The target is a UPF0149 family protein from Pseudomonadota, possibly just one domain of it: MSAMATSYIVCSRALARARTELGAAECHGLLCGMLCGVEERAPQRWLEEVLGPPARVQKGKDDCRDELLRVLTETVRTLWSGRCNFAPLLPDDNAGLGVRSKALAAWCSGFLYGIGSAGDDVEARLSKNALEVLSDFSEVTRLRNDAKESKSSEADYSEIVEYMRAGVMLIFEELQGGPQPGDTVHRLH

The starting design is a 64-residue minibinder: KKKKKKKKEKKFFKKKKEKREKKKIAFYEFEKKLEEIYASNSDDTFDKSLELLQEFFKKMKKIN

Computed backbone of the complex, before any changes:
Amino acid sequence: MSAMATSYIVCSRALARARTELGAAECHGLLCGMLCGVEERAPQRWLEEVLGPPARVQKGKDDCRDELLRVLTETVRTLWSGRCNFAPLLPDDNAGLGVRSKALAAWCSGFLYGIGSAGDDVEARLSKNALEVLSDFSEVTRLRNDAKESKSSEADYSEIVEYMRAGVMLIFEELQGGPQPGDTVHRLH
Amino acid sequence: KKKKKKKKEKKFFKKKKEKREKKKIAFYEFEKKLEEIYASNSDDTFDKSLELLQEFFKKMKKIN
């Protein structure tokens, strides 16, 4: 069982118990977008977006804030580690394609909101290739409306997820000076 | 004219590489401090971890 799938279930349950408006995929997309476009306050801004303003600890929100902190720290670690182990927080492959496709679209919606809400003209600093990634993410948000399950849809989903991993690392490197994906990605070709 | 353009490009990539190395060191220090906070497992772990994250991002922006 992959660590990503386990993290998705735990995060989703914590968010549901806290009665948050966002699901786990959208929260993680939002985080990644904020981290890419970030001023120093992105961690606090993200927690406030998901949980509301800092307040006295409530039982349901205590467990949720601890899980969100874990997601936050793991995301920062994977983005900065240079080991190319960053992955979007998504349901595992045992979930139906419809569930996975909706989560994928939600993740991309969160990411676009997060990078756009950074308060900077972040998109002006991106290369043409990185801007194409953002455009492609925008198209992914539209898939949730009419997706039909098929054999080619499973392959398309997997290809989109791998594209998202590489695309986020590219945007992150360009905006934050993180690990160079081109220098450290040693695919067979 | 071509030589001047190549010299500017080489200087730009050298500075980018130097900043990337500084960020690697800052990230390593961040990871070590974060592990210490979790090892203490105190009631203020959340607040300490969030503060450490903010300090890390401030340092990263300053290196830029």

Its two helices lie against a largely helical face of the target. From the first, Phe27, Phe30 and Leu34 meet the target's stretch from Thr73 to Ser81, while Glu31 pairs with its Arg77. From the second, Phe46, Leu50, Leu53, Phe56, Phe57 and Met60 cover a greasy surface that includes the target's Leu35, Leu47, Leu69, Leu72, Val76 and Trp80. All structures and effects on binding here are computed, and none is measured. Each candidate is made from the best design so far, the template, and compared with it.

Now, when it comes to phenylalanine 57 to tyrosine, predicted binding stays about where it was. The phenylalanine touches the target's Leu35, Glu40, Pro43 and Val76; the tyrosine keeps Leu35 and trades the rest for Glu39. The binder's Leu53 and Gln54 pick up Val76 and Pro43, perhaps compensating. The template is unchanged.

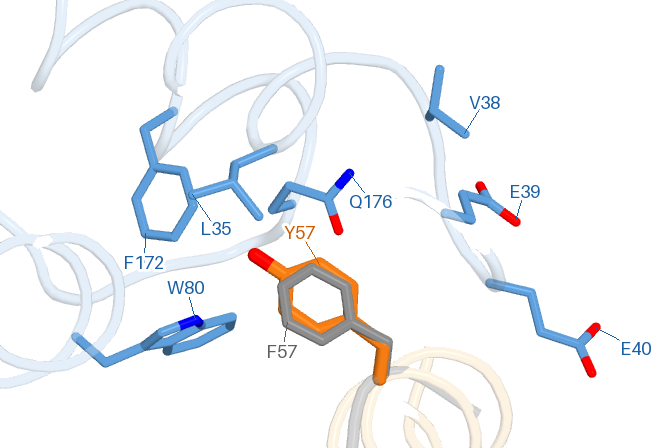
Phenylalanine 57 to tyrosine near the target's Leu35, Glu39 and Glu40, with the old side chain gray, the new one orange and target residues blue. Throughout, dashed lines are the polar contacts of just the one model drawn; the description keeps to bonds found in a majority of the models.

For leucine 53 to phenylalanine, the predicted change in binding is an increase. Leucine reaches only the target's Leu72, whereas the ring spans Leu72, Thr73 and Val76, although the binder's Phe56 gives up Val76. The larger nonpolar side chain probably fills this patch more completely. This candidate becomes the template.

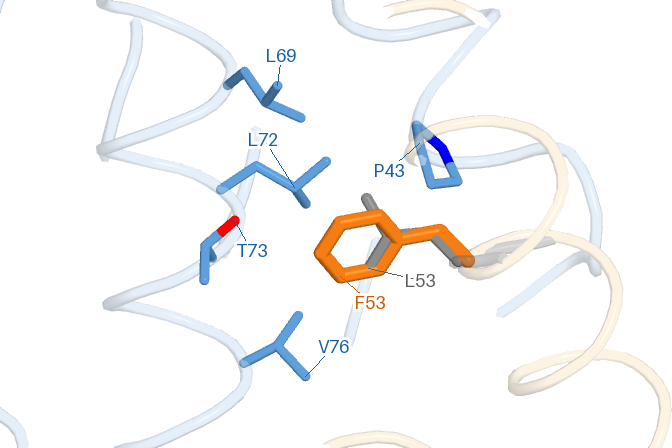
Leucine 53 to phenylalanine beside the target's Leu72, Thr73 and Val76.

On leucine 34 to alanine, the computed verdict is an impaired binder. The leucine only grazes the target's Thr73 and Arg77, and alanine makes no lasting contact. Elsewhere, the binder's Lys16 loses a salt bridge to Glu173 and its Phe57 leaves Val76. Leucine may help support the helices, but the direct contacts explain little. The edit is dropped.

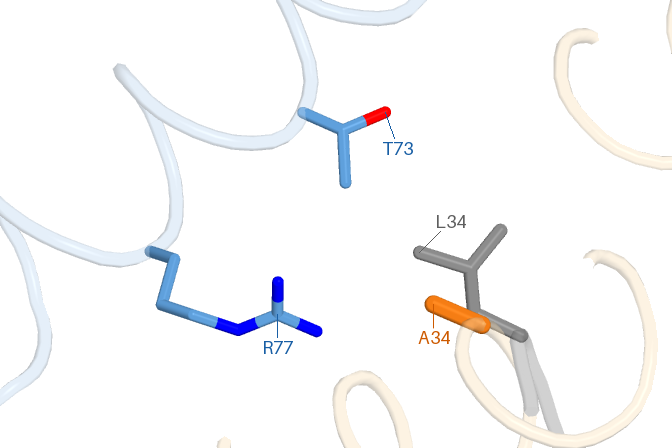
Leucine 34 to alanine opposite the target's Thr73 and Arg77.

With phenylalanine 27 to glutamine, tyrosine 38 to glutamine, glutamine 54 to histidine and methionine 60 to phenylalanine applied, binding is predicted to be reduced. Phe27 lies across the target's Arg77, Trp80 and Ser81, but glutamine keeps only Trp80. Position 38 loses its light contacts, His54 hydrogen-bonds to Glu40 and Arg41 instead of Gln44, and position 60 stays on Trp80. The binder also shifts. Losing the ring at 27 is a plausible cost, though no edit is isolated, and none is kept.

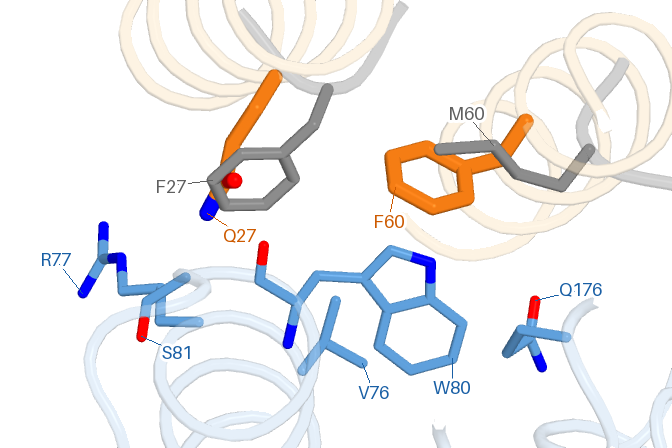
Phenylalanine 27 to glutamine and methionine 60 to phenylalanine around the target's Arg77, Trp80 and Ser81.

Phenylalanine 56 to leucine: modelled binding deteriorates against the template. The ring rests on the target's Trp80, while leucine merely brushes Val76, and the binder's Lys23 also leaves Trp80. A broad aromatic face seems to suit that tryptophan better than a shorter, branched side chain. Phe56 stays.

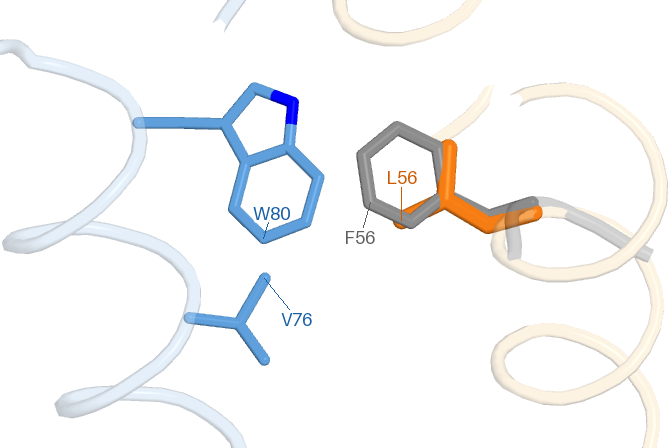
Phenylalanine 56 to leucine near the target's Val76 and Trp80.

Once lysine 16 to aspartate, glutamate 31 to arginine, phenylalanine 53 to tyrosine and lysine 58 to isoleucine are introduced, the predicted interaction weakens sharply. The two charge reversals remove salt bridges to the target's Glu173 and Arg77. Tyr53 keeps the ring's packing and adds hydrogen bonds to Thr73, and Ile58 still touches Glu40. Placing like charges near former partners could explain the loss, but the tyrosine's buried hydroxyl may also cost something. The set is discarded.

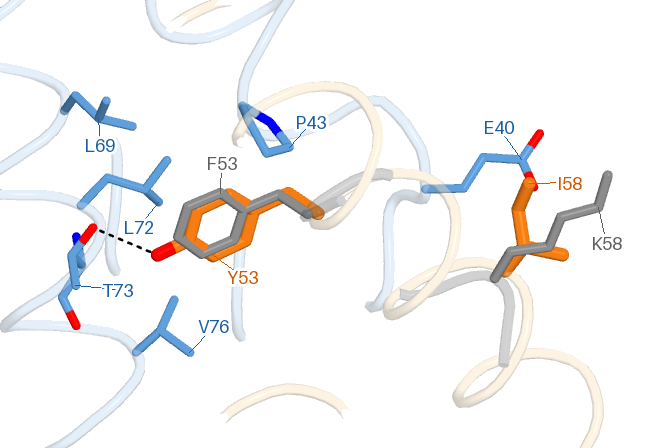
Phenylalanine 53 to tyrosine and lysine 58 to isoleucine, with the target's Glu40, Leu72, Thr73 and Val76.

When it comes to lysine 24 to serine, expected binding is about the same. Neither side chain holds on to the target, so there is little to gain or lose directly. The template stands.

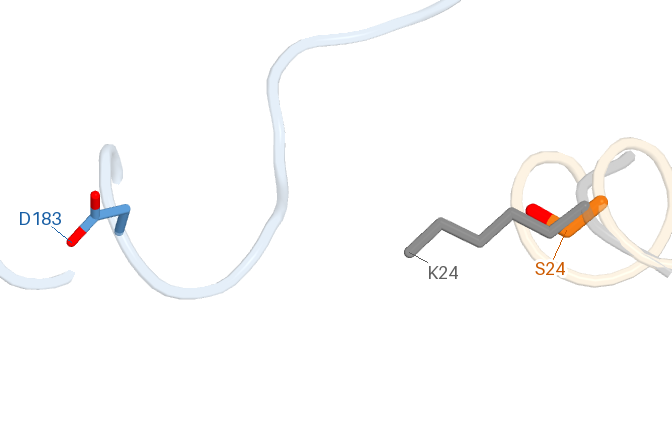
Lysine 24 to serine, shown with the target's Asp183.

For arginine 20 to tryptophan, tyrosine 38 to tryptophan, glutamine 54 to glutamate and phenylalanine 57 to asparagine, the predicted change is essentially none. Two lightly engaged positions gain packing: Trp20 on the target's Trp80, Gly178 and Pro179, and Trp38 on its N-terminus and Thr73. Glu54 exchanges a hydrogen bond to Gln44 for a salt bridge to Arg41. Asn57 gives up the ring's hydrophobic contacts and bonds to the Glu40 backbone. Gains and losses may cancel, and nothing is carried forward.

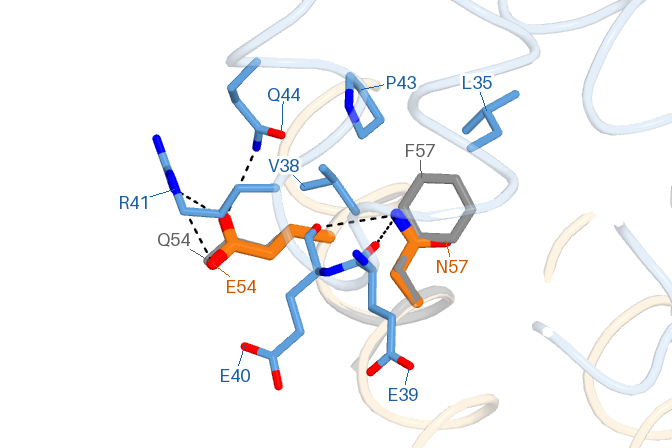
Phenylalanine 57 to asparagine and glutamine 54 to glutamate near the target's Glu40, Arg41 and Gln44.

The computed verdict on lysine 58 to serine is a roughly equivalent binder. Lysine leans on the target's Glu40 without forming a salt bridge, and serine hardly reaches it. That contact appears dispensable, and the template keeps its lysine.

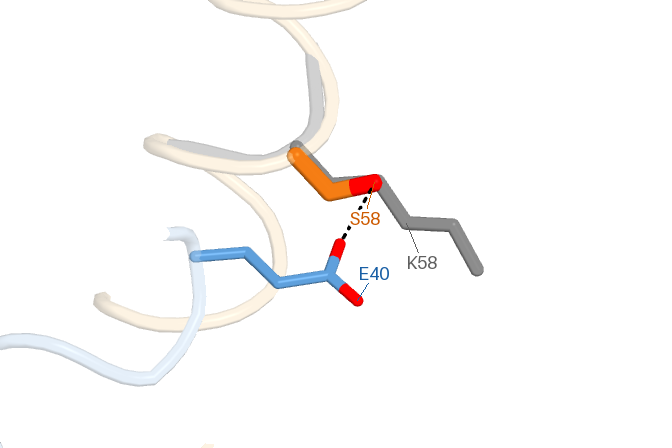
Lysine 58 to serine beside the target's Glu40.

With phenylalanine 53 to aspartate applied, predicted binding is greatly reduced. Packing on the target's Leu72, Thr73 and Val76 gives way to a hydrogen bond with Thr73, and the binder's Gln54 lets go of Gln44. Burying a carboxylate strips away its water, a cost this mostly nonpolar patch probably cannot repay. Phe53 remains.

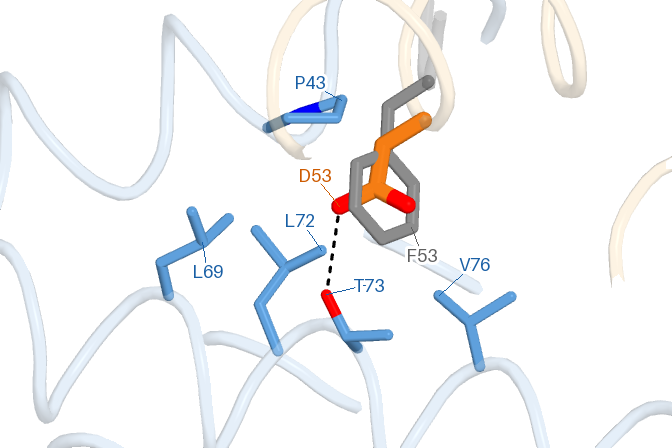
Phenylalanine 53 to aspartate against the target's Leu72, Thr73 and Val76.

Lysine 16 to histidine, glutamate 31 to aspartate, phenylalanine 57 to leucine and asparagine 64 to arginine: modelled binding improves over the template. Position 16 trades its salt bridge for packing on the target's Gly178 and Pro179. Asp31 preserves the bridge to Arg77, which the binder's Glu35 now joins. Leu57 keeps Leu35 and Pro43 while swapping Glu40 and Val76 for Glu39 and Trp80. Where asparagine had only faint contacts, Arg64 bonds to the Gly37 backbone and rests on Gln176, despite the target's positive Arg125 nearby. The credit cannot be divided, and all four edits enter the template.

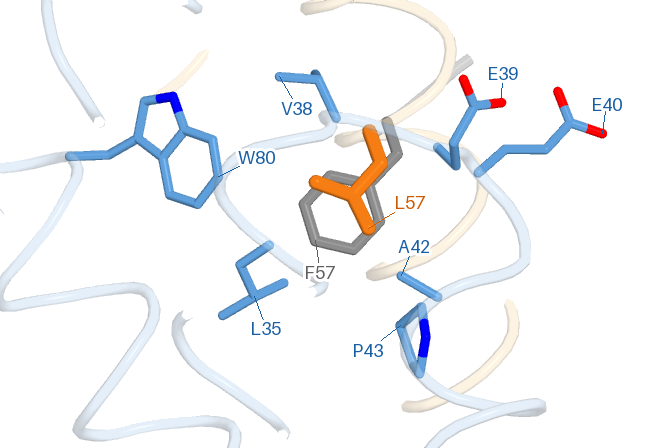
Phenylalanine 57 to leucine among the target's Leu35, Glu39, Pro43 and Trp80.

Once lysine 23 to glutamate, glutamate 35 to lysine, glutamine 54 to isoleucine and phenylalanine 56 to tyrosine are introduced, the computed interaction weakens greatly. Position 23 loses its hydrogen bond to the target's Gln176 backbone, and position 35 its bridge to Arg77. Isoleucine cannot hydrogen-bond to Gln44, and Tyr56 slips off Trp80. Every edit removes something, so the blame may be shared. The template is retained.

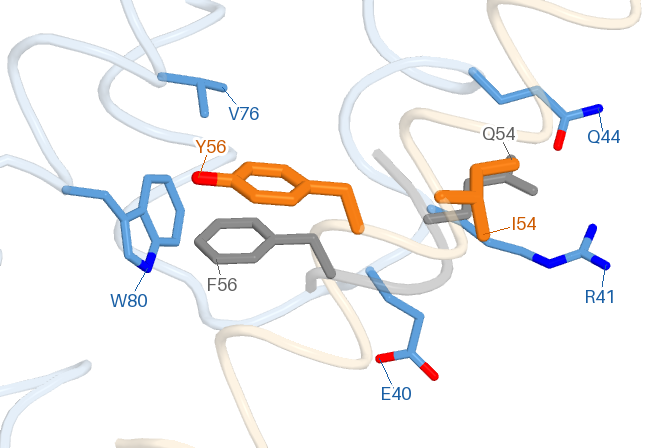
Glutamine 54 to isoleucine and phenylalanine 56 to tyrosine, with the target's Gln44, Val76 and Trp80.

When it comes to histidine 16 to methionine, glutamate 35 to alanine, leucine 57 to asparagine and arginine 64 to glutamine, predicted binding gets worse. Positions 16 and 35 disengage from the target, and Gln64 loses the bond to Gly37. Asn57 again replaces hydrophobic packing with a bond to the Glu40 backbone. Asparagine was tolerated earlier alongside two new tryptophans, so it may matter that little offsets it here. These edits are left behind.

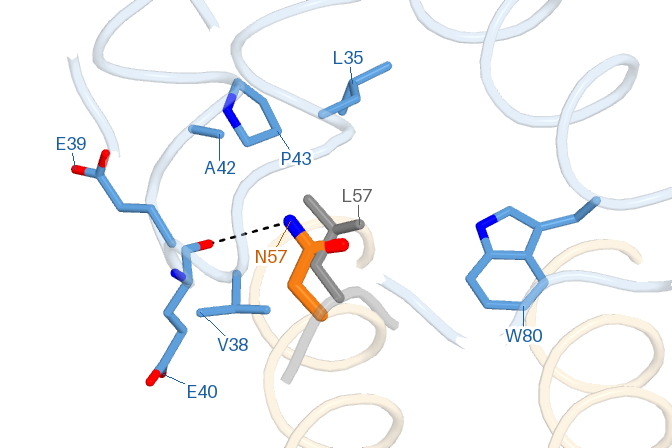
Leucine 57 to asparagine near the target's Leu35, Glu40, Pro43 and Trp80.

For glutamate 35 to lysine, leucine 50 to threonine, phenylalanine 53 to tryptophan and lysine 61 to valine, the predicted change is a large decrease. In the template, Glu35 and Lys61 pair with the target's Arg77 and Glu39, Leu50 covers Pro43, Gln44 and Leu47, and Phe53 spans Leu69 to Val76. The candidate cannot be placed reliably on the target, so its contacts are unknown. Lost charge pairs and crowding by tryptophan are only guesses. The template carries on.

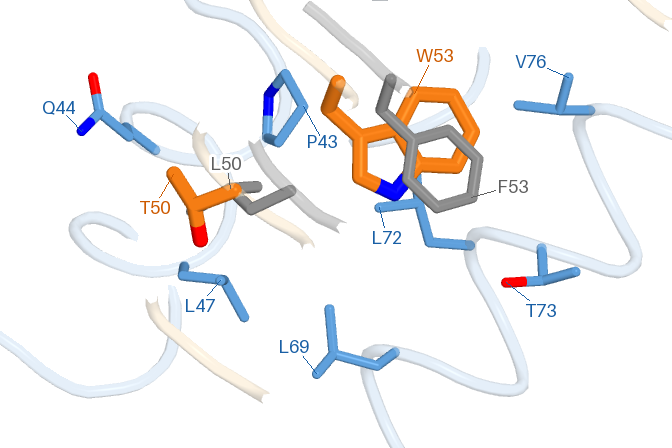
Phenylalanine 53 to tryptophan and leucine 50 to threonine, with the target's Pro43, Leu47, Leu72 and Val76.

On lysine 5 to leucine, aspartate 31 to serine, leucine 50 to methionine and phenylalanine 53 to leucine, the computed verdict is a roughly equivalent binder. Position 5 stays unengaged, and Met50 keeps the leucine's partners. Leu53 holds the target's Leu72 and Val76 but loses Leu69 and Thr73, and both salt bridges to Arg77 disappear. The contacts do not explain the even result, which cautions against treating those bridges or the ring as essential. These edits are not adopted.

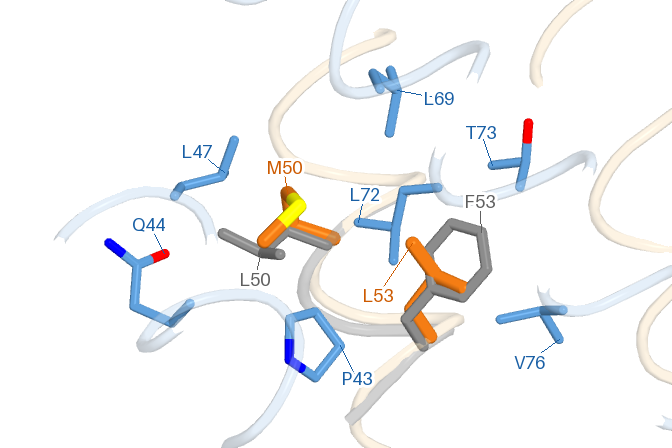
Phenylalanine 53 to leucine and leucine 50 to methionine facing the target's Pro43, Leu47, Leu72 and Val76.

The best design overall carries His16, Asp31, Phe53, Leu57 and Arg64. It has a confidently modelled interface and is predicted to bind better than the start: KKKKKKKKEKKFFKKHKEKREKKKIAFYEFDKKLEEIYASNSDDTFDKSLELFQEFLKKMKKIR

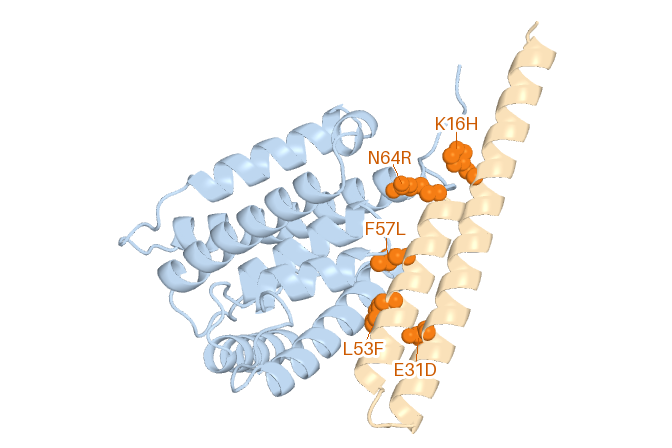
The final complex, with the target pale blue, the binder pale orange and side chains that differ from the start as orange spheres.

Against this target, the predictions favor a nonpolar center. Binder position 53 wants a hydrophobic side chain over the target's Leu72 and Val76, with phenylalanine best supported and leucine workable. Phenylalanine at 56 suits the target's Trp80, and leucine at 34 is worth keeping. With less direct evidence, the predictions also favor a ring at 27, leucine or methionine at 50, and a hydrophobic or aromatic residue at 57.

Around that center, the best design places acids at 31 and 35 toward the target's Arg77, hydrogen-bonding side chains at 23, 54 and 64, and histidine at 16, though none was tested alone. Positions 24 and 58 tolerate serine. The predictions argue against burying an acid at 53 or trimming 34 or 56. More tentatively, they argue against positive charge facing Arg77, a feature of three candidates that each fared far worse.